# A minibinder for a DUF6221 family protein

The target is a DUF6221 family protein from Streptosporangiaceae.

Target sequence: MDDLVALLLSGLAKDEKKARAAESGDDSEHVLQHSPARVLRDVEAKRRIVTEYVEALRVQTGFRETDSEESRREALELVCRALVTPYIDEIASPGA

Starting binder sequence: SIEPLRALQYVILQRRSESLFPTYESLAYQLSEEELERVIRELSYYDDEISRAMRRIAEEVLEEKREARRAHN

Predicted starting complex, target first:
Amino acid sequence: MDDLVALLLSGLAKDEKKARAAESGDDSEHVLQHSPARVLRDVEAKRRIVTEYVEALRVQTGFRETDSEESRREALELVCRALVTPYIDEIASPGA
Amino acid sequence: SIEPLRALQYVILQRRSESLFPTYESLAYQLSEEELERVIRELSYYDDEISRAMRRIAEEVLEEKREARRAHN
Repeated sequence: MDDLVALLLSGLAKDEKKARAAESGDDSEHVLQHSPARVLRDVEAKRRIVTEYVEALRVQTGFRETDSEESRREALELVCRALVTPYIDEIASPGA
Repeated sequence: SIEPLRALQYVILQRRSESLFPTYESLAYQLSEEELERVIRELSYYDDEISRAMRRIAEEVLEEKREARRAHN
């Protein structure tokens, strides 16, 4: 649980650093799927997802989680596990 | 797999959160053309503004993948 969030934040920080370094490169590409600016927007949005997941975990810890809040937390977890995959080859243990 | 994208759709609709559209687009890029076609078909059953925006995002990504495939040919 804490490992998932820590890995995501670490990977996002690395992606941000790489995108900012790439901004010194040529911006004349006309067929580009991963411009530095797009990567930075992705990082910001993914950080919002991680923040929402952490908030959902705090609700669970409070022992007053409703069924709706549980469904949201489970959905956020599924999203976070999909987002973390590029940063760790072995995070997707079938038994976890 | 379309499961993570469908989970994000639920989160966006529950919060009515346009700020998560960039993440939606990011996950959509991970899907195959077939998976995107399925997502678009499923979103077509809803006519609220947020569902239409997510459908448009998925359609734009699908079009980009189709263009990339044609350029390769």

All structures and binding effects described here are computed predictions and should not be taken as experimental results.

## The binder's first helix

Does V11I favour or disfavour binding to the target? It is predicted to disfavour binding. The binder's Val11 rests against the target's Leu76, and with isoleucine there the complex cannot be modelled with confidence. Both side chains are nonpolar and branched, so one extra carbon may be more than this spot comfortably holds.

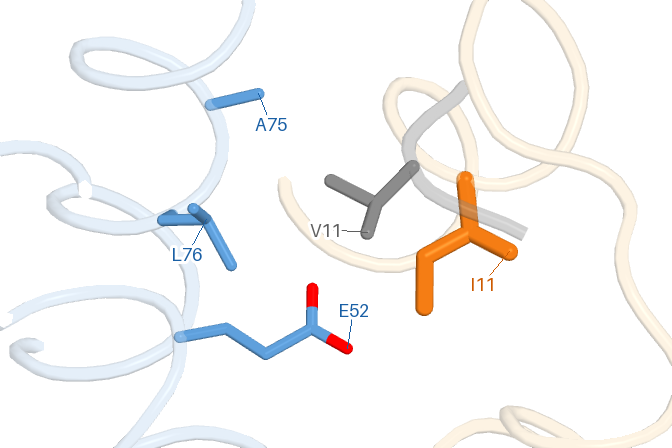
V11I overlaid on the earlier pose near the target's Glu52, Ala75 and Leu76, with the old side chain gray, the new one orange and target residues blue. Throughout, dashed lines are the polar contacts of just the one model drawn; only those that persist from model to model count as bonds in the text.

Would the A7Y variant outcompete the running best, still the starting design? No, it would be expected to lose. The binder's small Ala7 lies against the target's Ala75 and Leu78, while the tyrosine variant finds no reliable placement. Alanine lets helices approach closely, and an aromatic ring probably holds them apart.

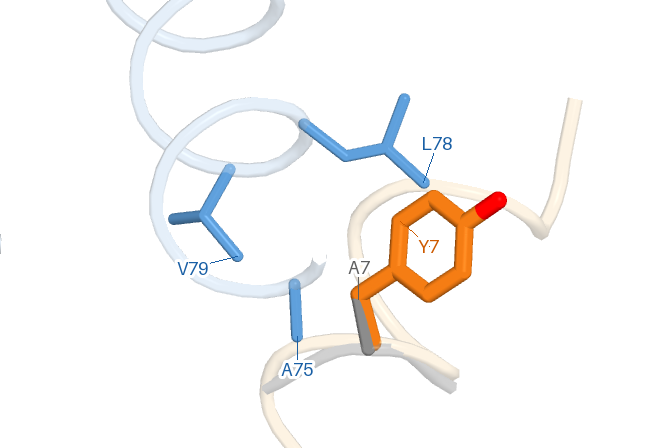
A7Y overlaid on the earlier pose, with the target's Ala75, Leu78 and Val79.

Should L8F/R15D go into an affinity-maturation round? No, the pair seems to undermine predicted binding. In the first helix, Leu8 touches the target's Val79, and Arg15 forms a salt bridge with the target's Glu52 while sitting near the like-charged Arg72. The variant's pose is uncertain. Phenylalanine may crowd Val79, or aspartate may be repelled by Glu52, but this step cannot separate the two.

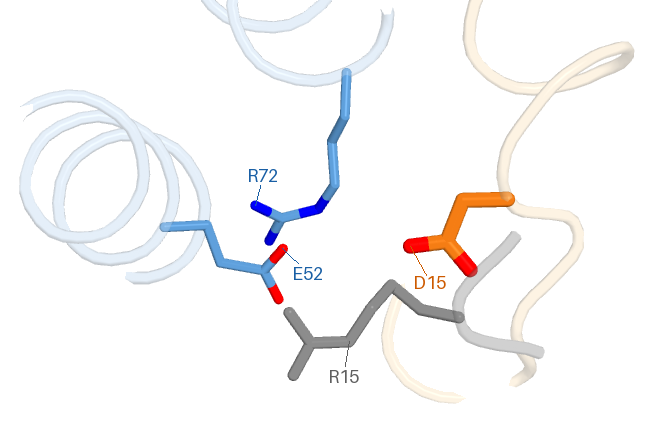
R15D overlaid on the earlier pose, with the target's Glu52 and Arg72.

Does Y10F help or hinder binding? The prediction is that it hinders. The binder's Tyr10 leans on the target's Arg72 and Ala75, and the phenylalanine version has no dependable binding mode. Only the hydroxyl is removed, which suggests that a polar tip suits this location, although the contacts show no hydrogen bond to explain the result.

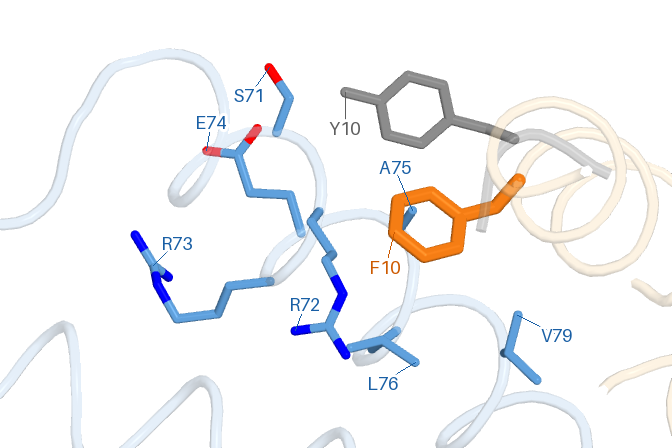
Y10F overlaid on the earlier pose, with target residues including Ser71, Arg72 and Ala75.

## The second helix and its partner helix

Would the S19Q variant beat the running best for the target? Yes, the model suggests it would. Ser19, in the binder's second helix, only grazes the target's Ala45 and Arg48, whereas glutamine settles against Arg48. Its longer, neutral side chain plausibly has the reach that serine lacks. The gain comes even though the binder's Arg15 loses its salt bridge to the target's Glu52. S19Q is carried forward in the new running best.

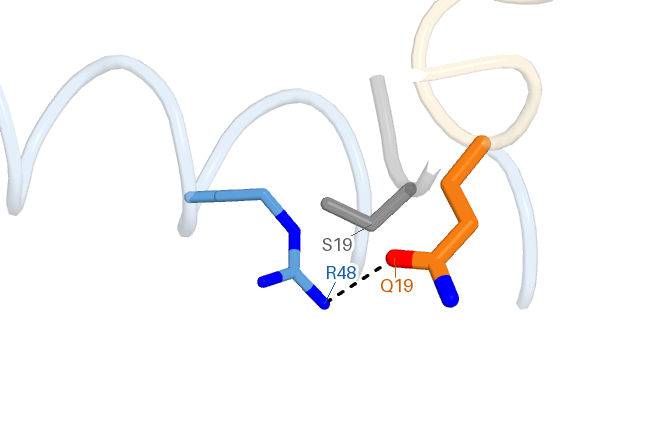
S19Q beside the target's Arg48.

Does A7P deserve a place in affinity maturation? No, it appears to damage predicted binding severely. The fit of the binder's Ala7 against the target's Ala75 and Leu78 gives way to an uncertain pose. Proline lacks the backbone hydrogen that helical bonding needs and may distort the first helix, so even a compact replacement can be disruptive.

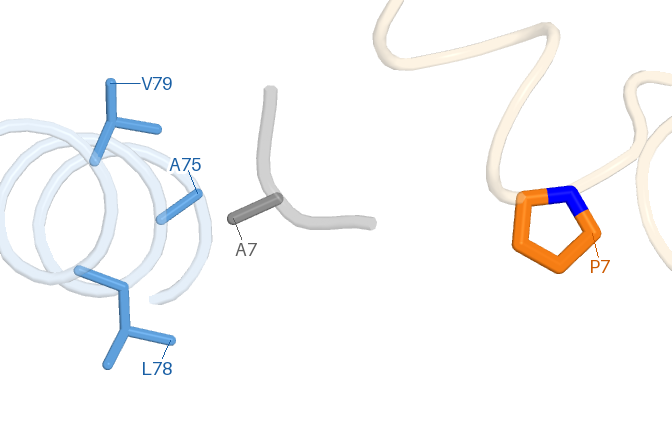
A7P overlaid on the earlier pose, with the target's Ala75, Leu78 and Val79.

Is L20I favourable or unfavourable for binding? It is computed to be strongly unfavourable. In the running best, Leu20 of the second helix nestles against the target's Arg48 and Ile49, but the isoleucine variant cannot be placed with confidence. The two residues are isomers, so shape is the likely issue: isoleucine branches next to the backbone, while leucine carries its branch farther out.

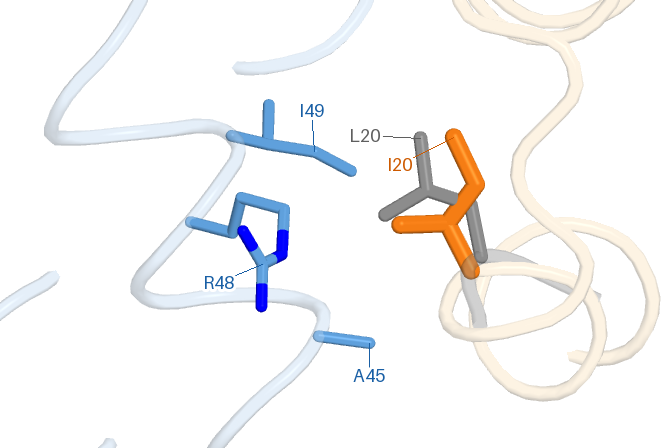
L20I with the target's Ala45, Arg48 and Ile49.

Would Q19E/L20N win a contest with the running best? No, it is predicted to lose. The binder's Gln19 and Leu20 both meet the target's Arg48, with Leu20 also covering Ile49, and no clear pose emerges once they are replaced. Glutamate could in principle pair with Arg48, but asparagine is a poor partner for the nonpolar Ile49. That is a possible explanation only, since the substitutions come together.

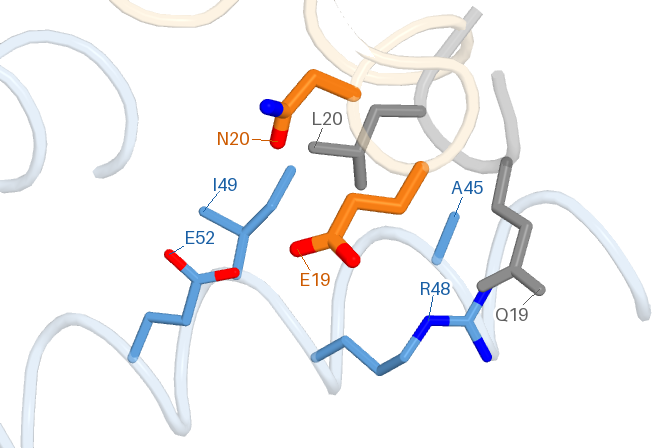
Q19E/L20N with the target's Ala45, Arg48, Ile49 and Glu52.

Should P4V/T23R be taken into affinity maturation? No, modelled binding suffers badly. Pro4, early in the binder's first helix, touches the target's Ala82, and Thr23 in the second helix contacts the target's Ile49 and Leu83. The variant has no trustworthy placement. A long, charged arginine seems ill suited to those nonpolar neighbours, though the loss of proline may also contribute.

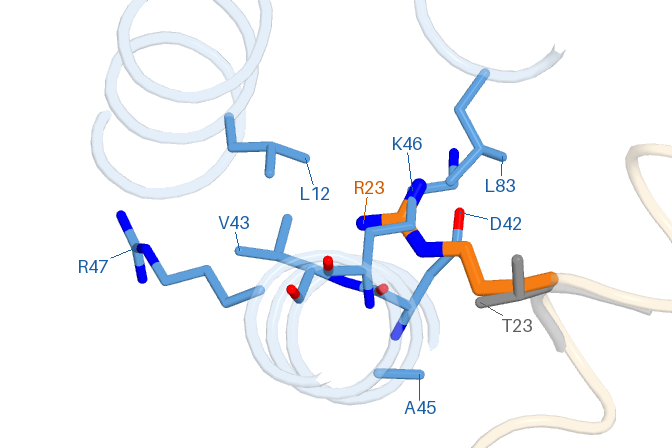
T23R overlaid on the earlier pose, with target residues including Asp42, Ala45, Lys46 and Leu83.

Does Q30L strengthen or weaken binding? It is expected to weaken it. Gln30, farther along the binder's second helix, makes a hydrogen bond to the backbone of the target's Ala82. The leucine variant yields no settled pose. A leucine side chain cannot make that bond, and its loss is the simplest reading of the result.

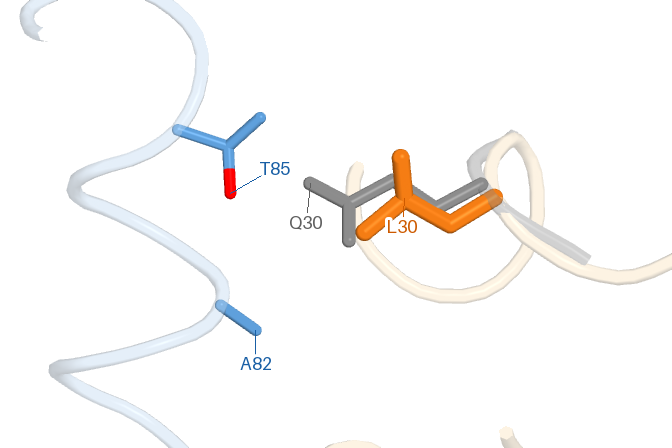
Q30L overlaid on the earlier pose, with the target's Ala82 and Thr85.

Would T23Y/Q30V outcompete the running best? No, it would be expected to lose by a wide margin. The binder gives up Thr23, which sits against the target's Ile49 and Leu83, along with Gln30 and its bond to the target's Ala82 backbone. The resulting arrangement is uncertain. The drop is larger than with Q30L alone, which might reflect crowding by tyrosine, but valine at position 30 could also be responsible.

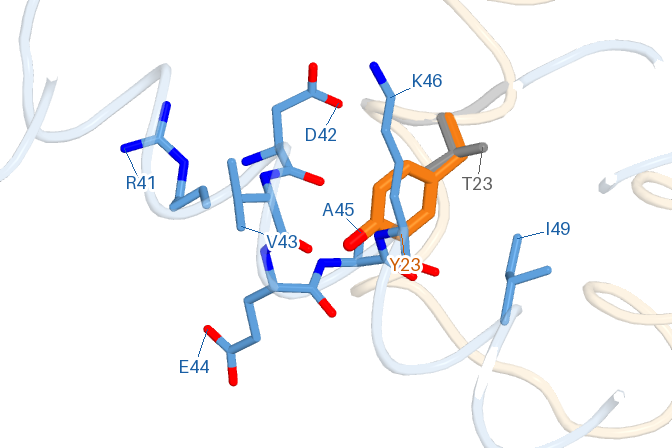
T23Y overlaid on the earlier pose, with target residues including Asp42, Ala45, Lys46 and Ile49.

## The connecting loop and nearby charges

Should S17D/E25R go into the affinity-maturation round? Yes, the pair seems to boost predicted binding. Ser17, in the loop between the binder's first two helices, has no lasting contact with the target. Aspartate there forms a salt bridge with the target's Arg48, although it also lies near the negative Glu52. In the second helix, Glu25 had a salt bridge with the target's Arg38, and Arg25 now puts a positive charge near that residue instead.

The new bridge to Arg48 is an appealing explanation, but neither substitution is tested alone, so the credit belongs to the pair. Both join S19Q in the running best.

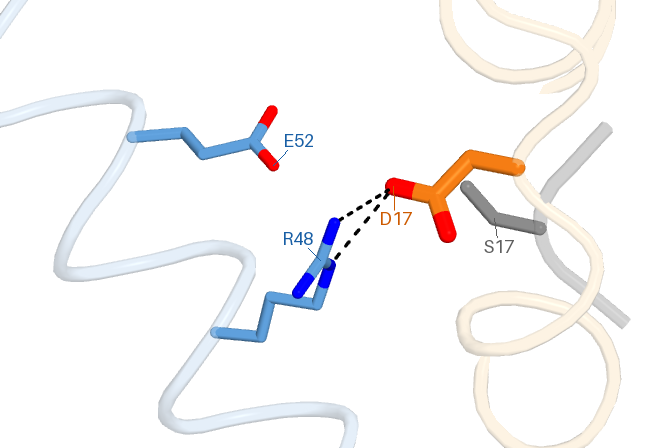
S17D with the target's Arg48 and Glu52.

## Side chains along the two helices

On this new background, does V11I favour or disfavour binding? The model again finds it unfavourable. This time there is a pose to inspect: the binder's Ile11 touches the target's Ala75 as well as Leu76, which valine already reached. Elsewhere, the binder's Gln14 loses contact with the target's Arg72, and its Leu20 comes away from the target's Arg48. The larger side chain seems to gain a local contact at the expense of the wider fit.

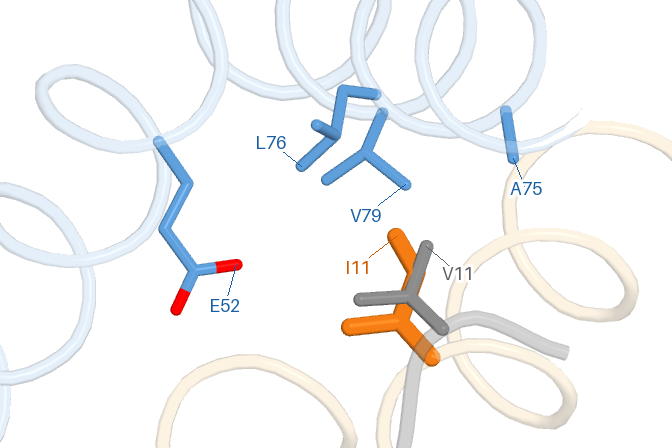
V11I with the target's Glu52, Ala75, Leu76 and Val79.

Would the V11F variant outcompete the running best? No, it is predicted to fall far behind. Where the binder's Val11 fits against the target's Leu76, phenylalanine leaves the complex without a convincing pose. With isoleucine costly and this bigger ring costlier still, limited space is a reasonable inference.

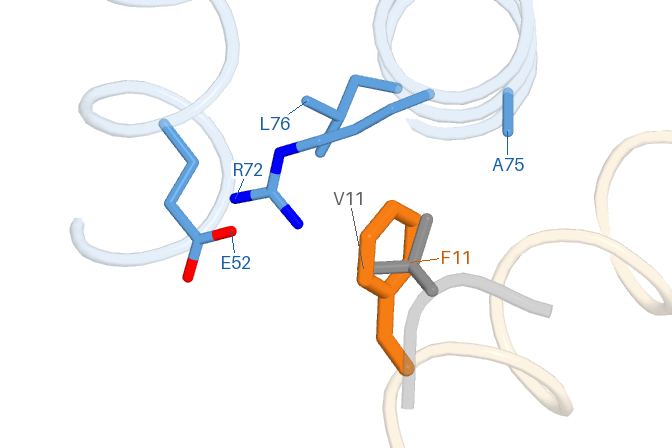
V11F with the target's Glu52, Arg72, Ala75 and Leu76.

Is A7L/L20D worth including in affinity maturation? No, it sharply undermines computed binding. The binder's Ala7 meets the target's Ala75 and Leu78, and its Leu20 meets the target's Arg48 and Ile49. The variant cannot be positioned reliably. Leucine may overfill the first site, and aspartate would bring a charge against Ile49 at the second. Both ideas agree with earlier steps, though neither is isolated here.

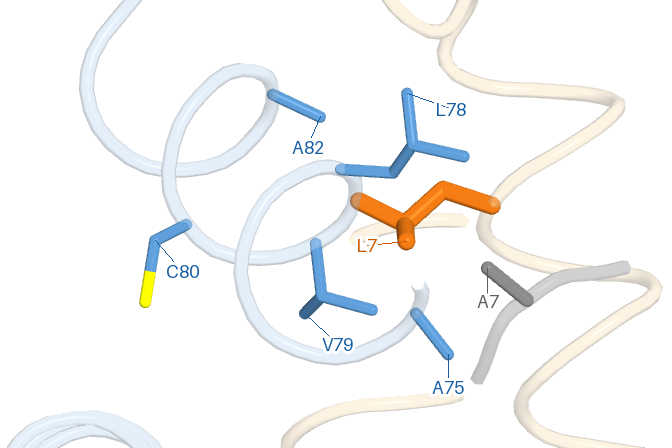
A7L overlaid on the earlier pose, with target residues including Ala75, Leu78 and Val79.

Does Y10D/Q30W work for or against binding? It is predicted to work heavily against it. In the running best, the binder's Tyr10 now rests on the target's Ser71, and Gln30 still bonds to the target's Ala82 backbone. The variant's pose is unresolved. Aspartate removes a broad ring, while tryptophan replaces a flexible amide with a bulky, rigid group, and either change could account for the loss.

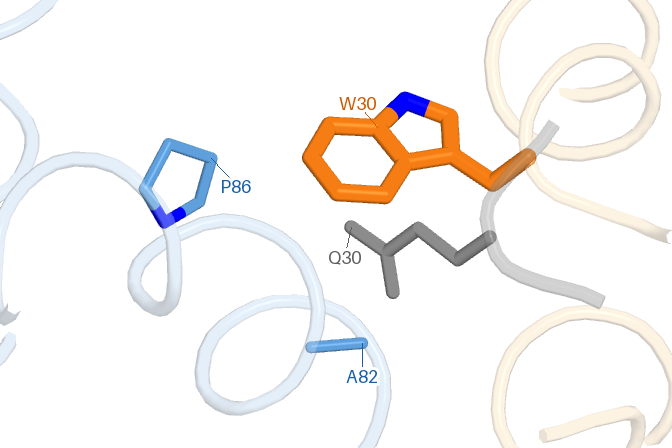
Q30W with the target's Ala82 and Pro86.

## Facing the target from Arg38 to Ile49

Would the E64R variant win out over the running best? No, the prediction has it losing. Glu64, in the binder's fourth helix, only brushes the target's Arg38, and arginine places a like charge close to it. Repulsion is a plausible cause, especially with the binder's Arg25 already near Arg38. The salt bridge between the binder's Arg15 and the target's Glu52 returns, yet does not make up the difference.

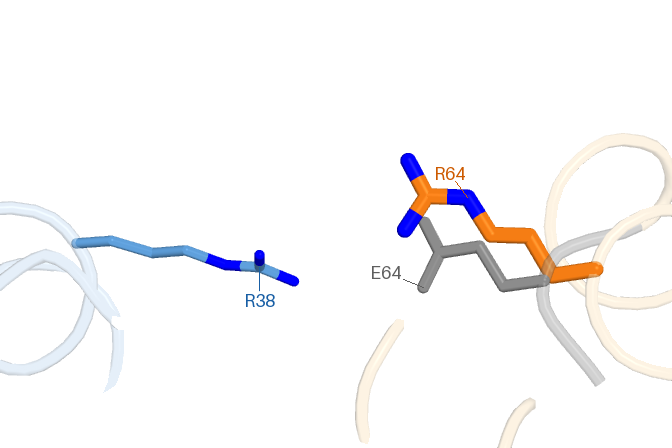
E64R beside the target's Arg38.

Should S26R advance to affinity maturation? No, it seems to do great harm to predicted binding. Ser26, in the binder's second helix, makes only glancing contact with the target's Asp42 and Lys46, and the arginine variant has no well-defined pose. Arginine might pair with Asp42, but it may also be too large for the space or be repelled by Lys46. The contacts do not settle the cause.

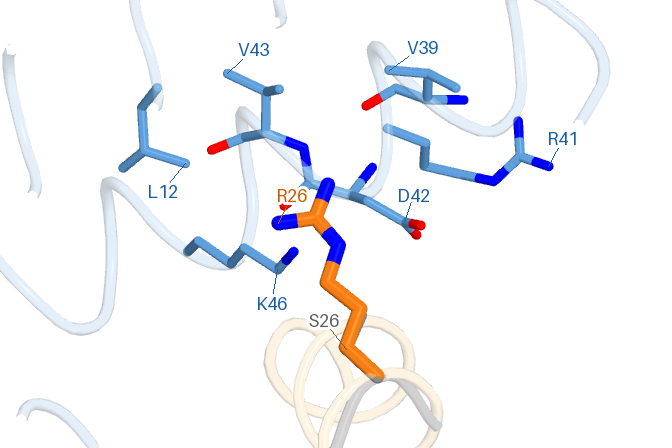
S26R overlaid on the earlier pose, with target residues including Arg41, Asp42 and Lys46.

Does T23V favour or disfavour binding to the target? It is predicted to favour binding strongly. The binder's Thr23 touches the target's Ile49 and Leu83, and valine keeps these partners while also reaching the target's Ala45 and Lys46. Valine has nearly the same shape as threonine, with a methyl in place of the hydroxyl. The site probably prefers a compact, fully nonpolar group, which also fits the losses in the pairs containing arginine or tyrosine here. T23V is carried forward.

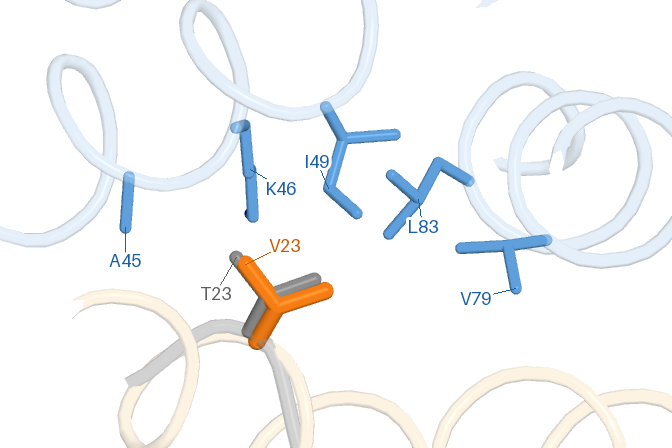
T23V with the target's Ala45, Lys46, Ile49, Val79 and Leu83.

## What the target wants from a binder

The best design overall carries S17D/S19Q/T23V/E25R. It has a confidently modelled interface and is predicted to bind far better than the starting design.

Final binder sequence: SIEPLRALQYVILQRRDEQLFPVYRSLAYQLSEEELERVIRELSYYDDEISRAMRRIAEEVLEEKREARRAHN

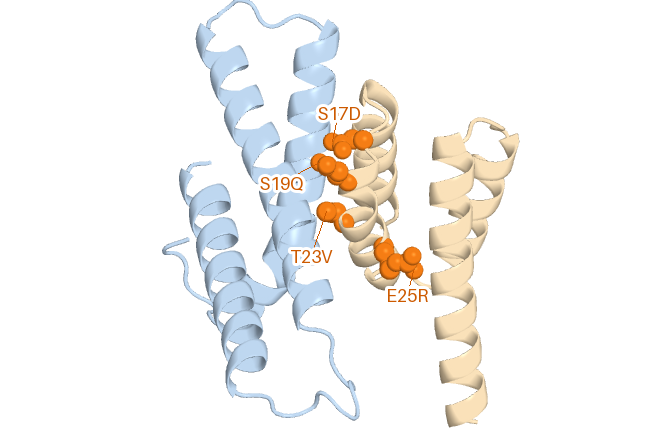
The whole final complex, with the target pale blue, the binder pale orange and the side chains that differ from the start shown as orange spheres.

The predictions favour a close, mostly nonpolar fit along the binder's first helix. Pro4 meets the target's Ala82, Ala7 its Ala75 and Leu78, Leu8 its Val79, and Val11 its Leu76. Positions 7 and 11 appear to need small side chains, with alanine and valine ahead of every alternative tried. Tyrosine is preferred at position 10, by the target's Ser71. The binder's Gln14 and Arg15 both lie against the target's Arg72, with Gln14 hydrogen bonded to it.

On the second helix, the predictions favour leucine at position 20, against the target's Arg48 and Ile49, and valine at position 23, among its Ala45, Lys46, Ile49 and Leu83. The binder's Pro22 adds contact with the target's Asp42 and Ala45, and its Leu27 with the target's Ala82 and Leu83.

Around this core, the models favour polar groups with a partner in reach. In the final design, the binder's Gln19 hydrogen bonds to the target's Arg48, Asp17 forms a salt bridge with the same residue, and Gln30 bonds to the target's Ala82 backbone. Asp17 is supported only in combination with Arg25, whose own contribution is unknown.

The predictions argue against added bulk at binder positions 7 and 11, proline at 7, phenylalanine at 10, isoleucine at 20, leucine at 30, and arginine at 26 or 64. They also caution against judging a design by a single salt bridge, since the one to the target's Glu52 disappears in a step that improves and returns in one that does not.